Our starting design is a nanobody of 124 residues, modelled against a plant protein from the Pentapetalae, a leucine-rich repeat-containing N-terminal plant-type domain-containing protein. The target sequence may represent just one domain of it. All the structures here are computed, and every verdict on binding is a prediction drawn from them, with nothing measured.

The target: MFQFDISKVKVSKTVNLLDLNHNGITGSIPVQWTQLSLQSFNASYNRLCGPIPKGGDLQRFDAYAYLHNKCLCGAPLQRCK

The starting nanobody: QVQLVESGGGLVQAGGSLRLSCAASERLSSNYAVGWFRQAPGKEREFVAAIQLVFDVTDYADSVKGRFTISRDNNKNTISLQMNSLKPEDTAVYYCAAARKFTLRYTPERFGHWGQGTQVTVSS

This is the structural model for those sequences.
């Protein structure tokens, strides 16, 4: 399986669905993704770390979208320490 | 339902170049991954190259790195594979395939849409 770090990745503003689960993705969810109008999001079963960005739609998704990662924190998961 | 049509195959001398194209019947959403696979006689279908449309990120099989380039035409529903420094071992039927879900595992089972294939023959 190929390595992929999403920390610096840009996406088009028109993206409304990101289903990234089960891919071993590393890095932190970019703050720029708060600018998207997401209808569907799933980042579960990866190796992501860091705070889930505040703003936009990211913190409104169910915890299922973020489970089974390396060290994600922030709503809908536990607070960052 | 997405339909994929490959073109650009043919006969070429070793060391030569070919450019394959994959035309989609409709604009593929950014959620798709598009890949090229190949199958030589008596062998299993194997991964060649892929592009993740949402991120514009490309991946290549080790056997083709530095020789093949996958690219996307943003104003057309076309994915191309530029094949340089071709070898007889590259002889195969080349298939364009699409996966509606982002995947970094490039196996045929992950791709739900397939073209009919285009023959590439590299003579010595």
């Amino acid at each position: 399986m190929f390595q992929f770090d999403i920390s610096k990745v840009k996406v088009s503003k028109t993206v409304n669905l990101l289903d990234l689960n089960h891919n071993g993705i590393t890095g932190s969810i970019p703050v720029q993704w708060t600018q998207l109008s997401l209808q569907s999001f799933n980042a579960s079963y990866n190796r992501l770390c860091g705070p889930i960005p505040k703003g936009g739609d990211l913190q409104r998704f169910d915890a299922y979208a973020y489970l089974h990662n390396k060290c994600l924190c922030g709503a809908p998961l536990q607070r960052c320490k | 339902q997405v339909q994929l049509v490959e073109s650009g195959g043919g006969l070429v001398q070793a060391g030569g170049s070919l450019r394959l194209s994959c035309a989609a019947s409709e604009r593929l959403s950014s959620n798709y991954a598009v890949g090229w696979f190949r199958q030589a006689p008596g062998k299993e279908r194997e991964f060649v190259a892929a592009i993740q449309l949402v991120f514009d990120v490309t991946d290549y099989a080790d056997s083709v790195k530095g020789r093949f380039t996958i690219s996307r035409d943003n104003n057309k529903n076309t994915i191309s594979l530029q094949m340089n420094s071709l070898k007889p071992e590259d002889t195969a039927v080349y298939y364009c395939a699409a996966a509606r879900k982002f995947t970094l595992r490039y196996t045929p089972e992950r791709f739900g849409h397939w073209g009919q294939g285009t023959q590439v023959t590299v003579s010595s």

We number each chain sequentially, without an antibody numbering scheme. The nanobody sits on a largely hydrophobic surface made mostly of loops. From its CDR2, F55 reaches the target's F4, V9, V11, L20 and W33, while V54 touches target V15 and V57 touches target F4. The target's F2 is met by the binder's framework F47, CDR2 D59 and CDR3 Y106.

Elsewhere in CDR3, F102 and L104 lie against target F4 and its surroundings, and both hydrogen-bond through their backbones to target N23. The binder's K101 rests against target D19 and hydrogen-bonds to target N21, and its R105 touches target M1. All substitutions below are in the binder.

Is L104H likely to make the binder stickier toward the target? No, it is predicted to be far less sticky than the starting design. In CDR3, the leucine lies among the target's M1, F2, F4 and N23, and its backbone hydrogen-bonds to N23 and to the backbone of F2. With histidine, the model finds no reliable placement for the binder, so we have no new contacts to inspect. A rigid, polar ring plausibly suits these greasy neighbours poorly.

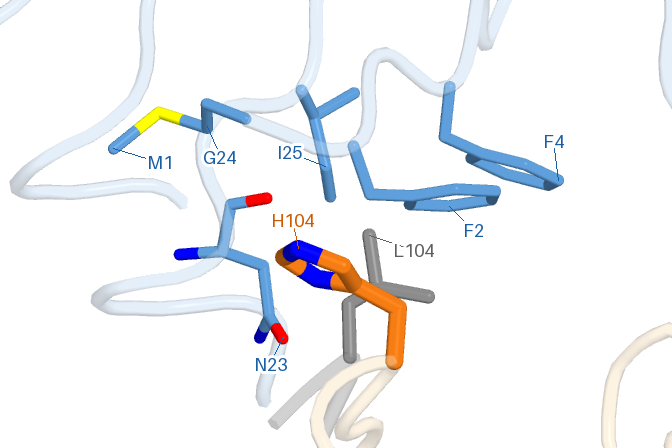
L104H beside target M1, F2, F4 and N23, with the old side chain in gray, the new one in orange and target residues in blue. The close-ups each come from a single predicted structure, whose polar contacts are dashed; only those that persist from model to model count as bonds in the text.

Can we say that the F55Y variant outperforms the starting design? We cannot; its predicted binding is far worse. The CDR2 phenylalanine is surrounded by the target's F4, V9, V11, L20 and W33, and with tyrosine the binder has no trustworthy position. The only addition is a hydroxyl. Burying one costs the hydrogen bonds it would make with water, and this hydrophobic cluster probably offers neither a replacement nor the extra room.

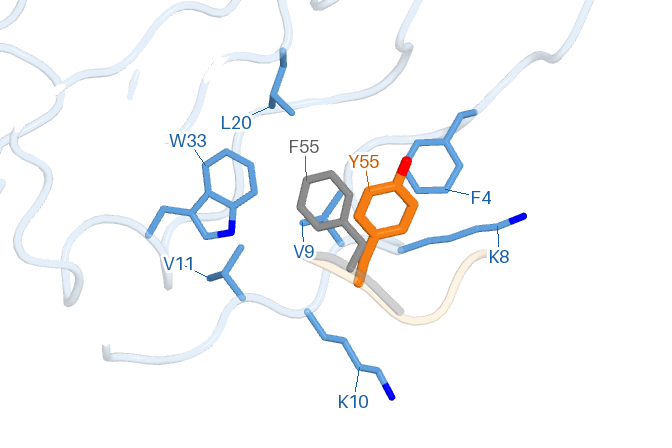
F55Y with target F4, V9, V11, L20 and W33.

Is this binder improved by F55V? It appears not; modelled binding worsens sharply, and again the complex cannot be placed with confidence. Valine is hydrophobic, but it is short and branches close to the backbone. It probably cannot span the distance from target F4 to L20 and W33 as the ring does. The site seems to need the proper shape as well as a nonpolar surface.

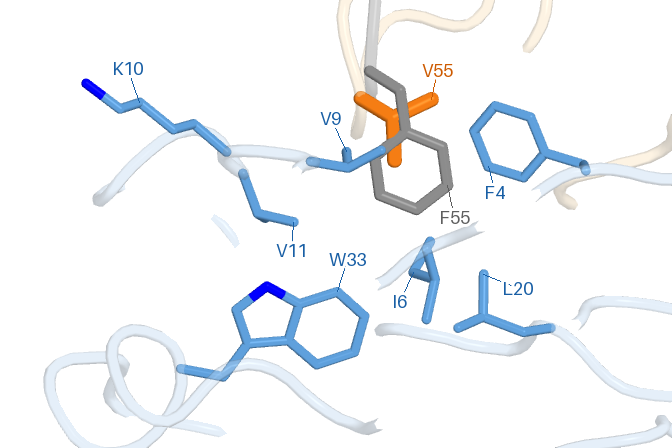
F55V with target F4, V9, V11, L20 and W33.

How does the N31L+F102L variant stack up against the starting design? Far behind it, by prediction. N31 in CDR1 only grazes target L17, whereas F102 in CDR3 lies against target F4, L20, N23 and I25. The double variant yields no dependable arrangement. Losing the well-surrounded ring is the more natural suspect, but we cannot separate substitutions made together.

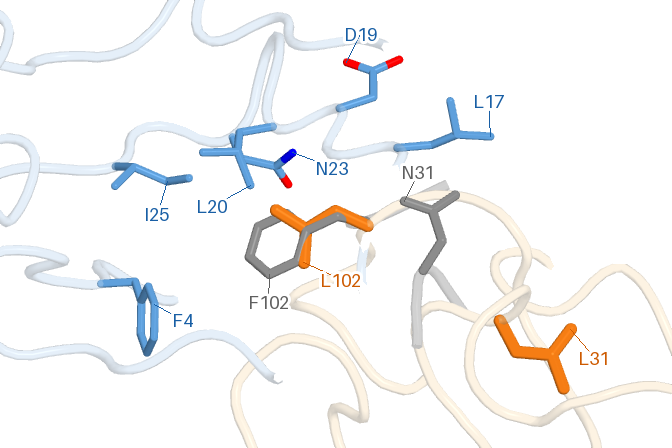
N31L+F102L with target F4, L17, L20, N23 and I25.

How should we rate F102Y+L104I as a modification to binding? Very harmful, most likely. These CDR3 residues both meet target F4 and hold target N23 through backbone hydrogen bonds, and after the change no convincing complex emerges. Tyrosine brings a hydroxyl toward a mostly nonpolar patch, while isoleucine moves a branch next to a hydrogen-bonding backbone. Either could be responsible, or both.

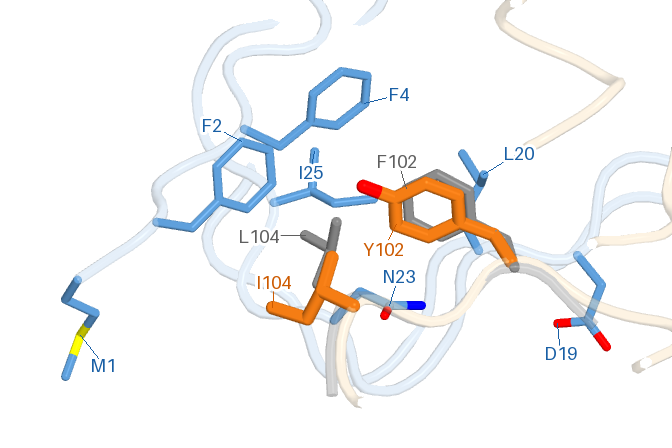
F102Y+L104I with target M1, F2, F4, L20, N23 and I25.

Is A33T likely to make the binder stickier? Yes, it is predicted to be stickier than the starting design. Neither alanine nor threonine at this CDR1 position keeps any steady contact with the target, so the contacts do not explain the gain. Threonine might help support the binding loops, though that is conjecture. We carry A33T forward in the best design so far.

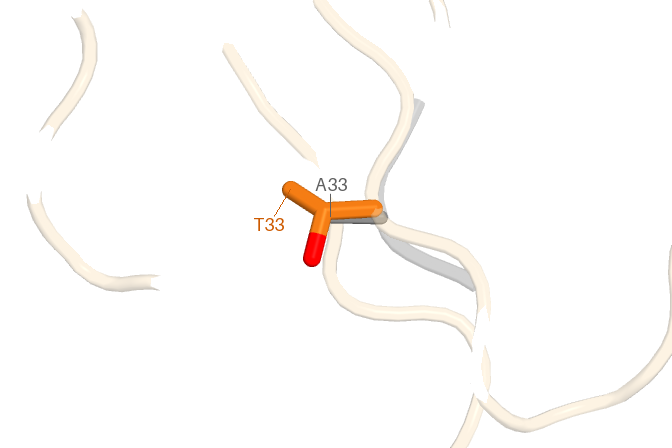
A33T, with no target residue near enough to be drawn.

Does the D59F variant outperform the best design so far? It does, in the prediction. The CDR2 aspartate touches target F2, and the phenylalanine keeps that contact while also reaching target F4. A charged group beside aromatic rings gives way to another ring, so the gain could come from added packing, from removing the charge, or from both. D59F joins A33T.

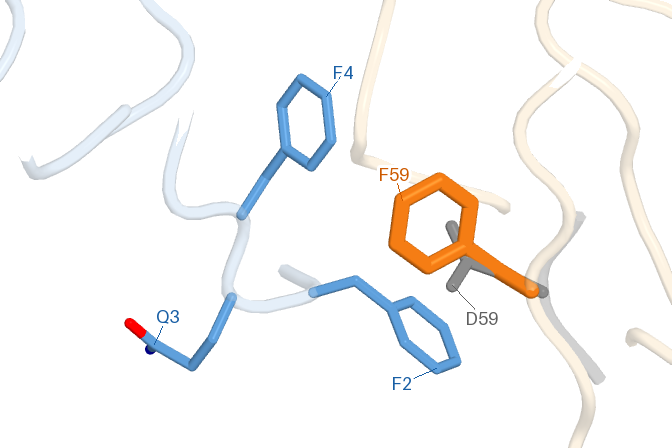
D59F with target F2, Q3 and F4.

Is this binder improved by F102Y on its own? It appears not; predicted binding worsens. The tyrosine still meets target L20, N23 and I25, but it loses the contact with F4 and the backbone hydrogen bond to N23. The binder's F55 also loses a contact with target L18 that is present in the best design so far. We can infer that accommodating the hydroxyl shifts the fit beyond position 102 itself. The milder result here hints that L104I adds to the damage in the earlier pair, although the backgrounds differ.

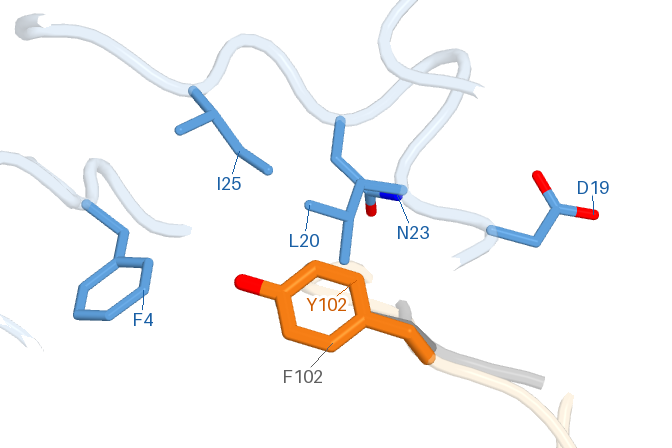
F102Y with target F4, D19, L20, N23 and I25.

How does the F102T variant compare with the best design so far? Its modelled binding falls far behind. Threonine preserves the backbone hydrogen bond to target N23 and still touches L20, but the ring's packing against F4, N23 and I25 is gone. The hydrogen bond alone is evidently insufficient. Together with the tyrosine result, this suggests a site that needs a large side chain with a nonpolar tip.

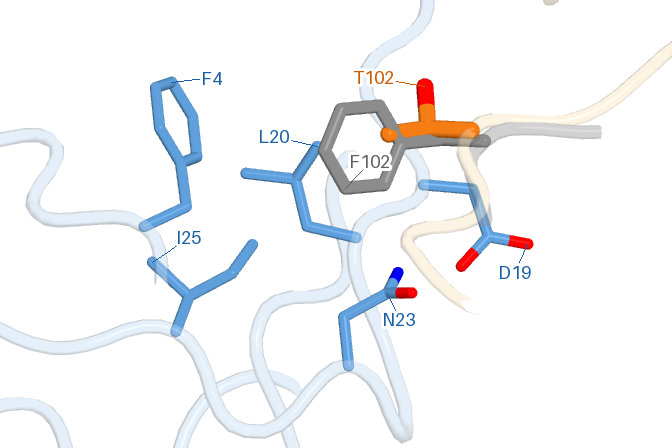
F102T with target F4, L20, N23 and I25.

How should we rate T103H+Y106F? Harmful to binding, most likely. In CDR3, position 103 only brushes target N23 as either threonine or histidine, and position 106 rests against target F2 with either ring. These unchanged contacts leave the loss unexplained. The tyrosine's hydroxyl may be useful, or histidine may disturb the loop, and the pair cannot tell us which.

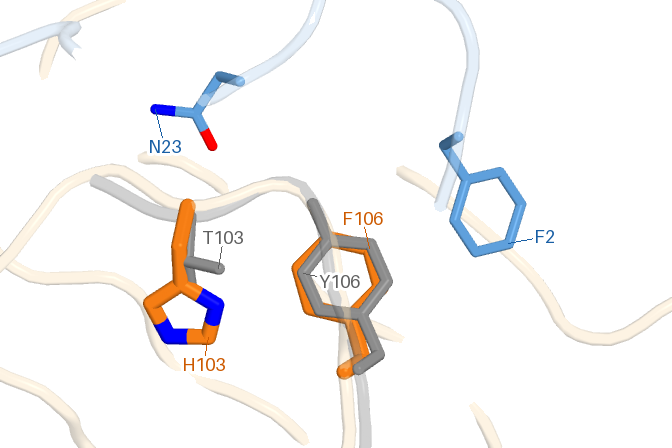
T103H+Y106F with target F2 and N23.

Is F59L+L104Y likely to make the binder stickier? No, it is expected to be far less sticky than the best design so far. There, F59 covers target F2 and F4, while L104 lies against target F4 and N23 and retains its backbone hydrogen bonds. The variant has no reliable bound position. A bulky ring with a polar tip at 104 would echo the trouble with histidine, but the loss of the ring at 59 may also contribute.

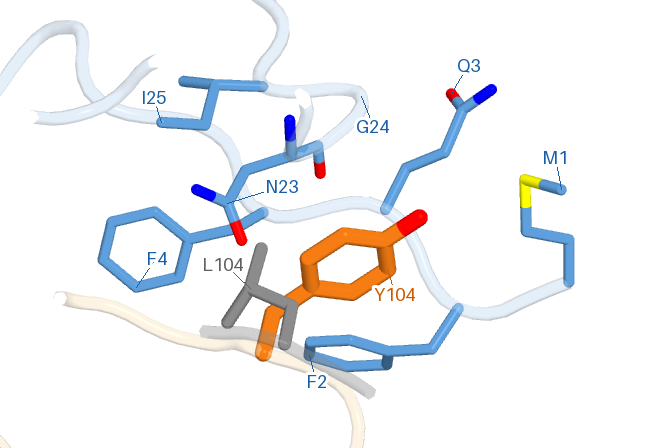
L104Y with target M1, F2, F4, N23 and I25.

Can we say that the F55L+V57L variant outperforms the best design so far? No, the prediction has it underperforming. At 55, leucine keeps target F4 and V9 but gives up V11, L18, L20 and W33. At 57, leucine touches target F4 just as valine does, and the binder's V54 picks up target L18. The reduced reach at 55 is the likelier cause, in keeping with F55V, though V57L is not tested alone.

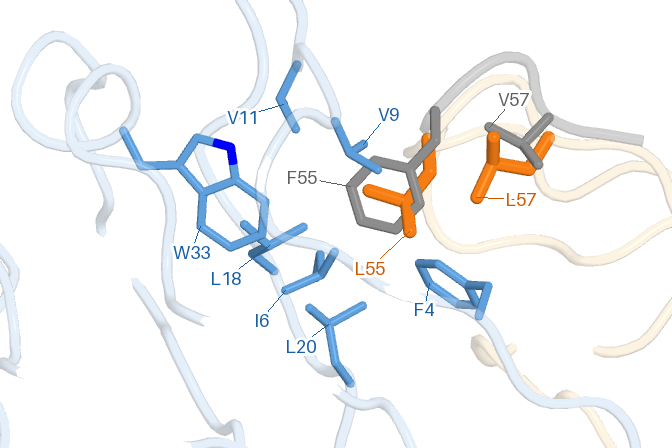
F55L+V57L with target F4, V9, V11, L18, L20 and W33.

Is this binder improved by L104M? It appears not; predicted binding stays about the same. Methionine keeps the packing against target F4 and N23 and the backbone hydrogen bond to N23. It gains packing against target F2 but loses the hydrogen bond to that residue's backbone, and these changes may roughly cancel. Like leucine, it is nonpolar, flexible and unbranched next to the backbone, which may be why it is tolerated. We keep leucine.

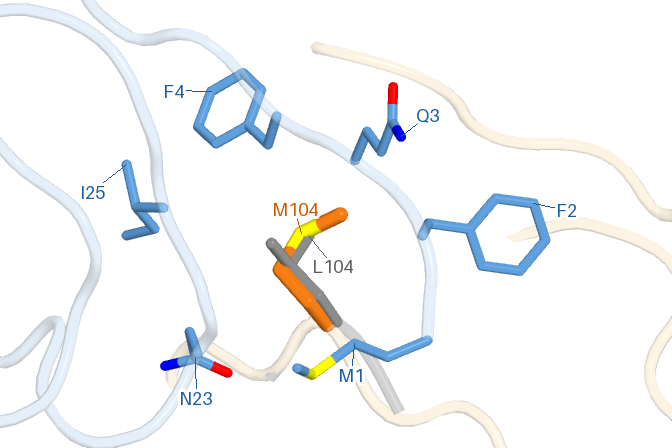
L104M with target M1, F2, F4 and N23.

How does the V57T+F59N variant stack up against the best design so far? Roughly level in predicted binding. Threonine, close to valine in shape, still touches target F4. Asparagine keeps target F2 but loses F4, and the binder's L104 loses its backbone hydrogen bond to F2. The contacts do not explain why this costs so little. Perhaps removing the aspartate's charge matters more at 59 than adding a ring, or perhaps T57 compensates. We keep V57 and F59.

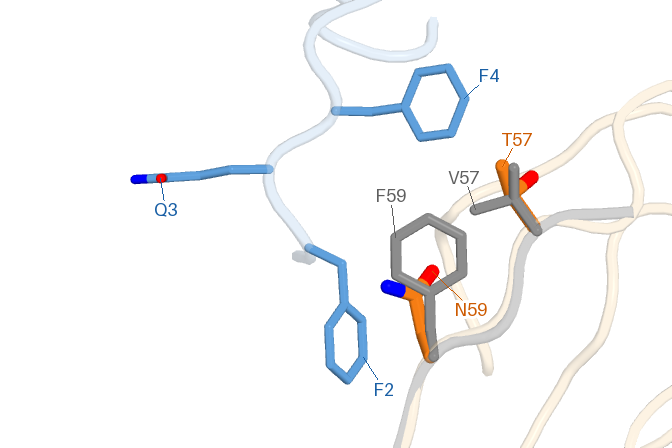
V57T+F59N with target F2, Q3 and F4.

How should we rate S30Y+T103D? Beneficial to binding, most likely. In CDR1, serine hardly reaches target V15, whereas tyrosine lies against it and hydrogen-bonds to target N16 and to the backbones of N16 and L17. In CDR3, position 103 remains only in glancing contact with target N23. The new contacts point toward Y30, which finds polar partners as well as a surface for its ring, but no variant isolates it from D103. Both substitutions are carried forward.

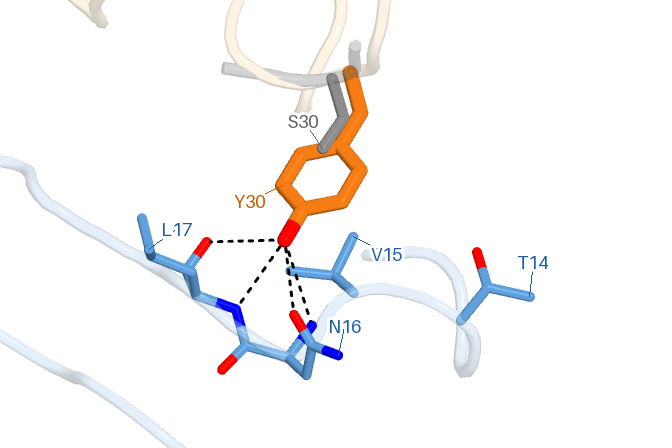
S30Y with target T14, V15, N16 and L17.

Is F55Y+L104W likely to make the binder stickier? No, it is predicted to be far less sticky than the best design so far. F55 sits in the target's hydrophobic cluster around L20 and W33, L104 sits between target F4 and N23, and with both replaced the model cannot settle on a complex. F55Y is already very damaging by itself in the starting design, so we learn little about tryptophan, although its bulk could well crowd the site.

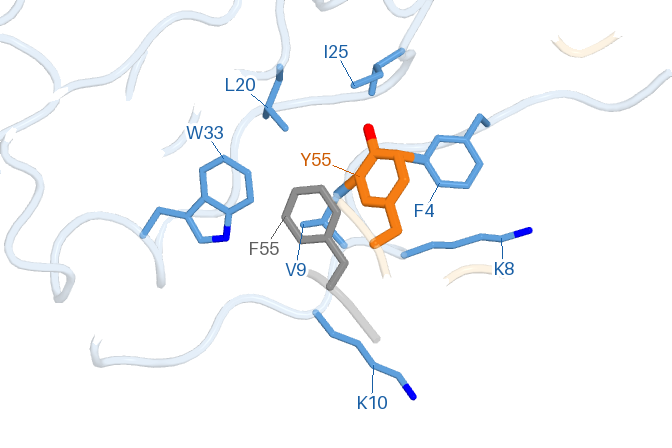
F55Y with target F4, V9, L20, I25 and W33.

Does the Y106S variant outperform the best design so far? No, its computed binding is far worse. Serine at this CDR3 position still touches target F2, so the contact as such survives and cannot account for the drop. A small side chain offers much less surface than a ring, however, and the tyrosine may also brace its own loop. Y106 stays.

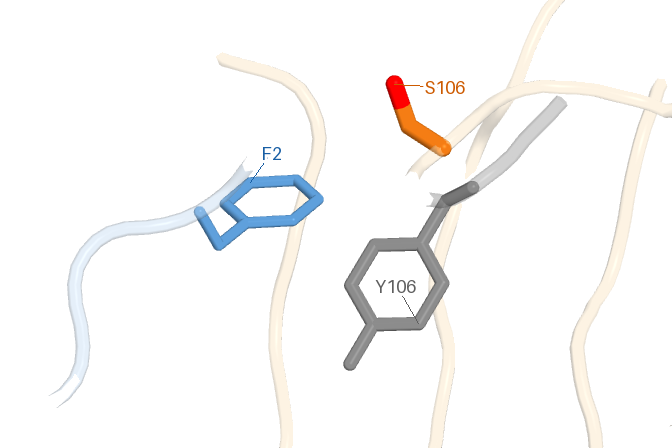
Y106S with target F2.

The best design overall is therefore S30Y+A33T+D59F+T103D, with a confidently modelled interface and predicted binding far better than at the start. In this complex the binder's R105 also hydrogen-bonds to the backbone of target H22, while its K101 no longer figures among the contacts.

The final nanobody: QVQLVESGGGLVQAGGSLRLSCAASERLSYNYTVGWFRQAPGKEREFVAAIQLVFDVTFYADSVKGRFTISRDNNKNTISLQMNSLKPEDTAVYYCAAARKFDLRYTPERFGHWGQGTQVTVSS

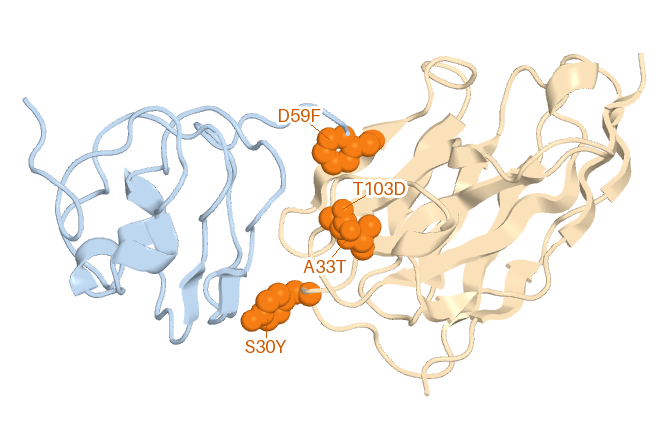
The whole final complex, with the target in pale blue, the binder in pale orange and the side chains that differ from the start as orange spheres.

What, then, does this target want from a binder? The predictions favor a hydrophobic core of contacts: phenylalanine at binder position 55 for the cluster around target V9, V11, L20 and W33, and phenylalanine at 102 for target F4, L20 and I25. At 104 they favor leucine or methionine, with the CDR3 backbone hydrogen-bonded to target N23. Around target F2, they favor tyrosine at 106 and phenylalanine over aspartate at 59, though neutral asparagine there holds level when paired with T57.

Away from that core, they favor Y30, reaching target V15, N16 and L17, in combination with D103, and they favor T33 for reasons the contacts do not reveal. They argue against shrinking the rings at 55, 102 or 106, adding a hydroxyl at 55 or 102, and placing histidine at 104. Isoleucine, tyrosine and tryptophan at 104 are also suspect, though each is seen only in a pair. In these models, a new tyrosine hydroxyl appears welcome at the edge, where the target offers it hydrogen bonds, and costly among the hydrophobic side chains at the centre.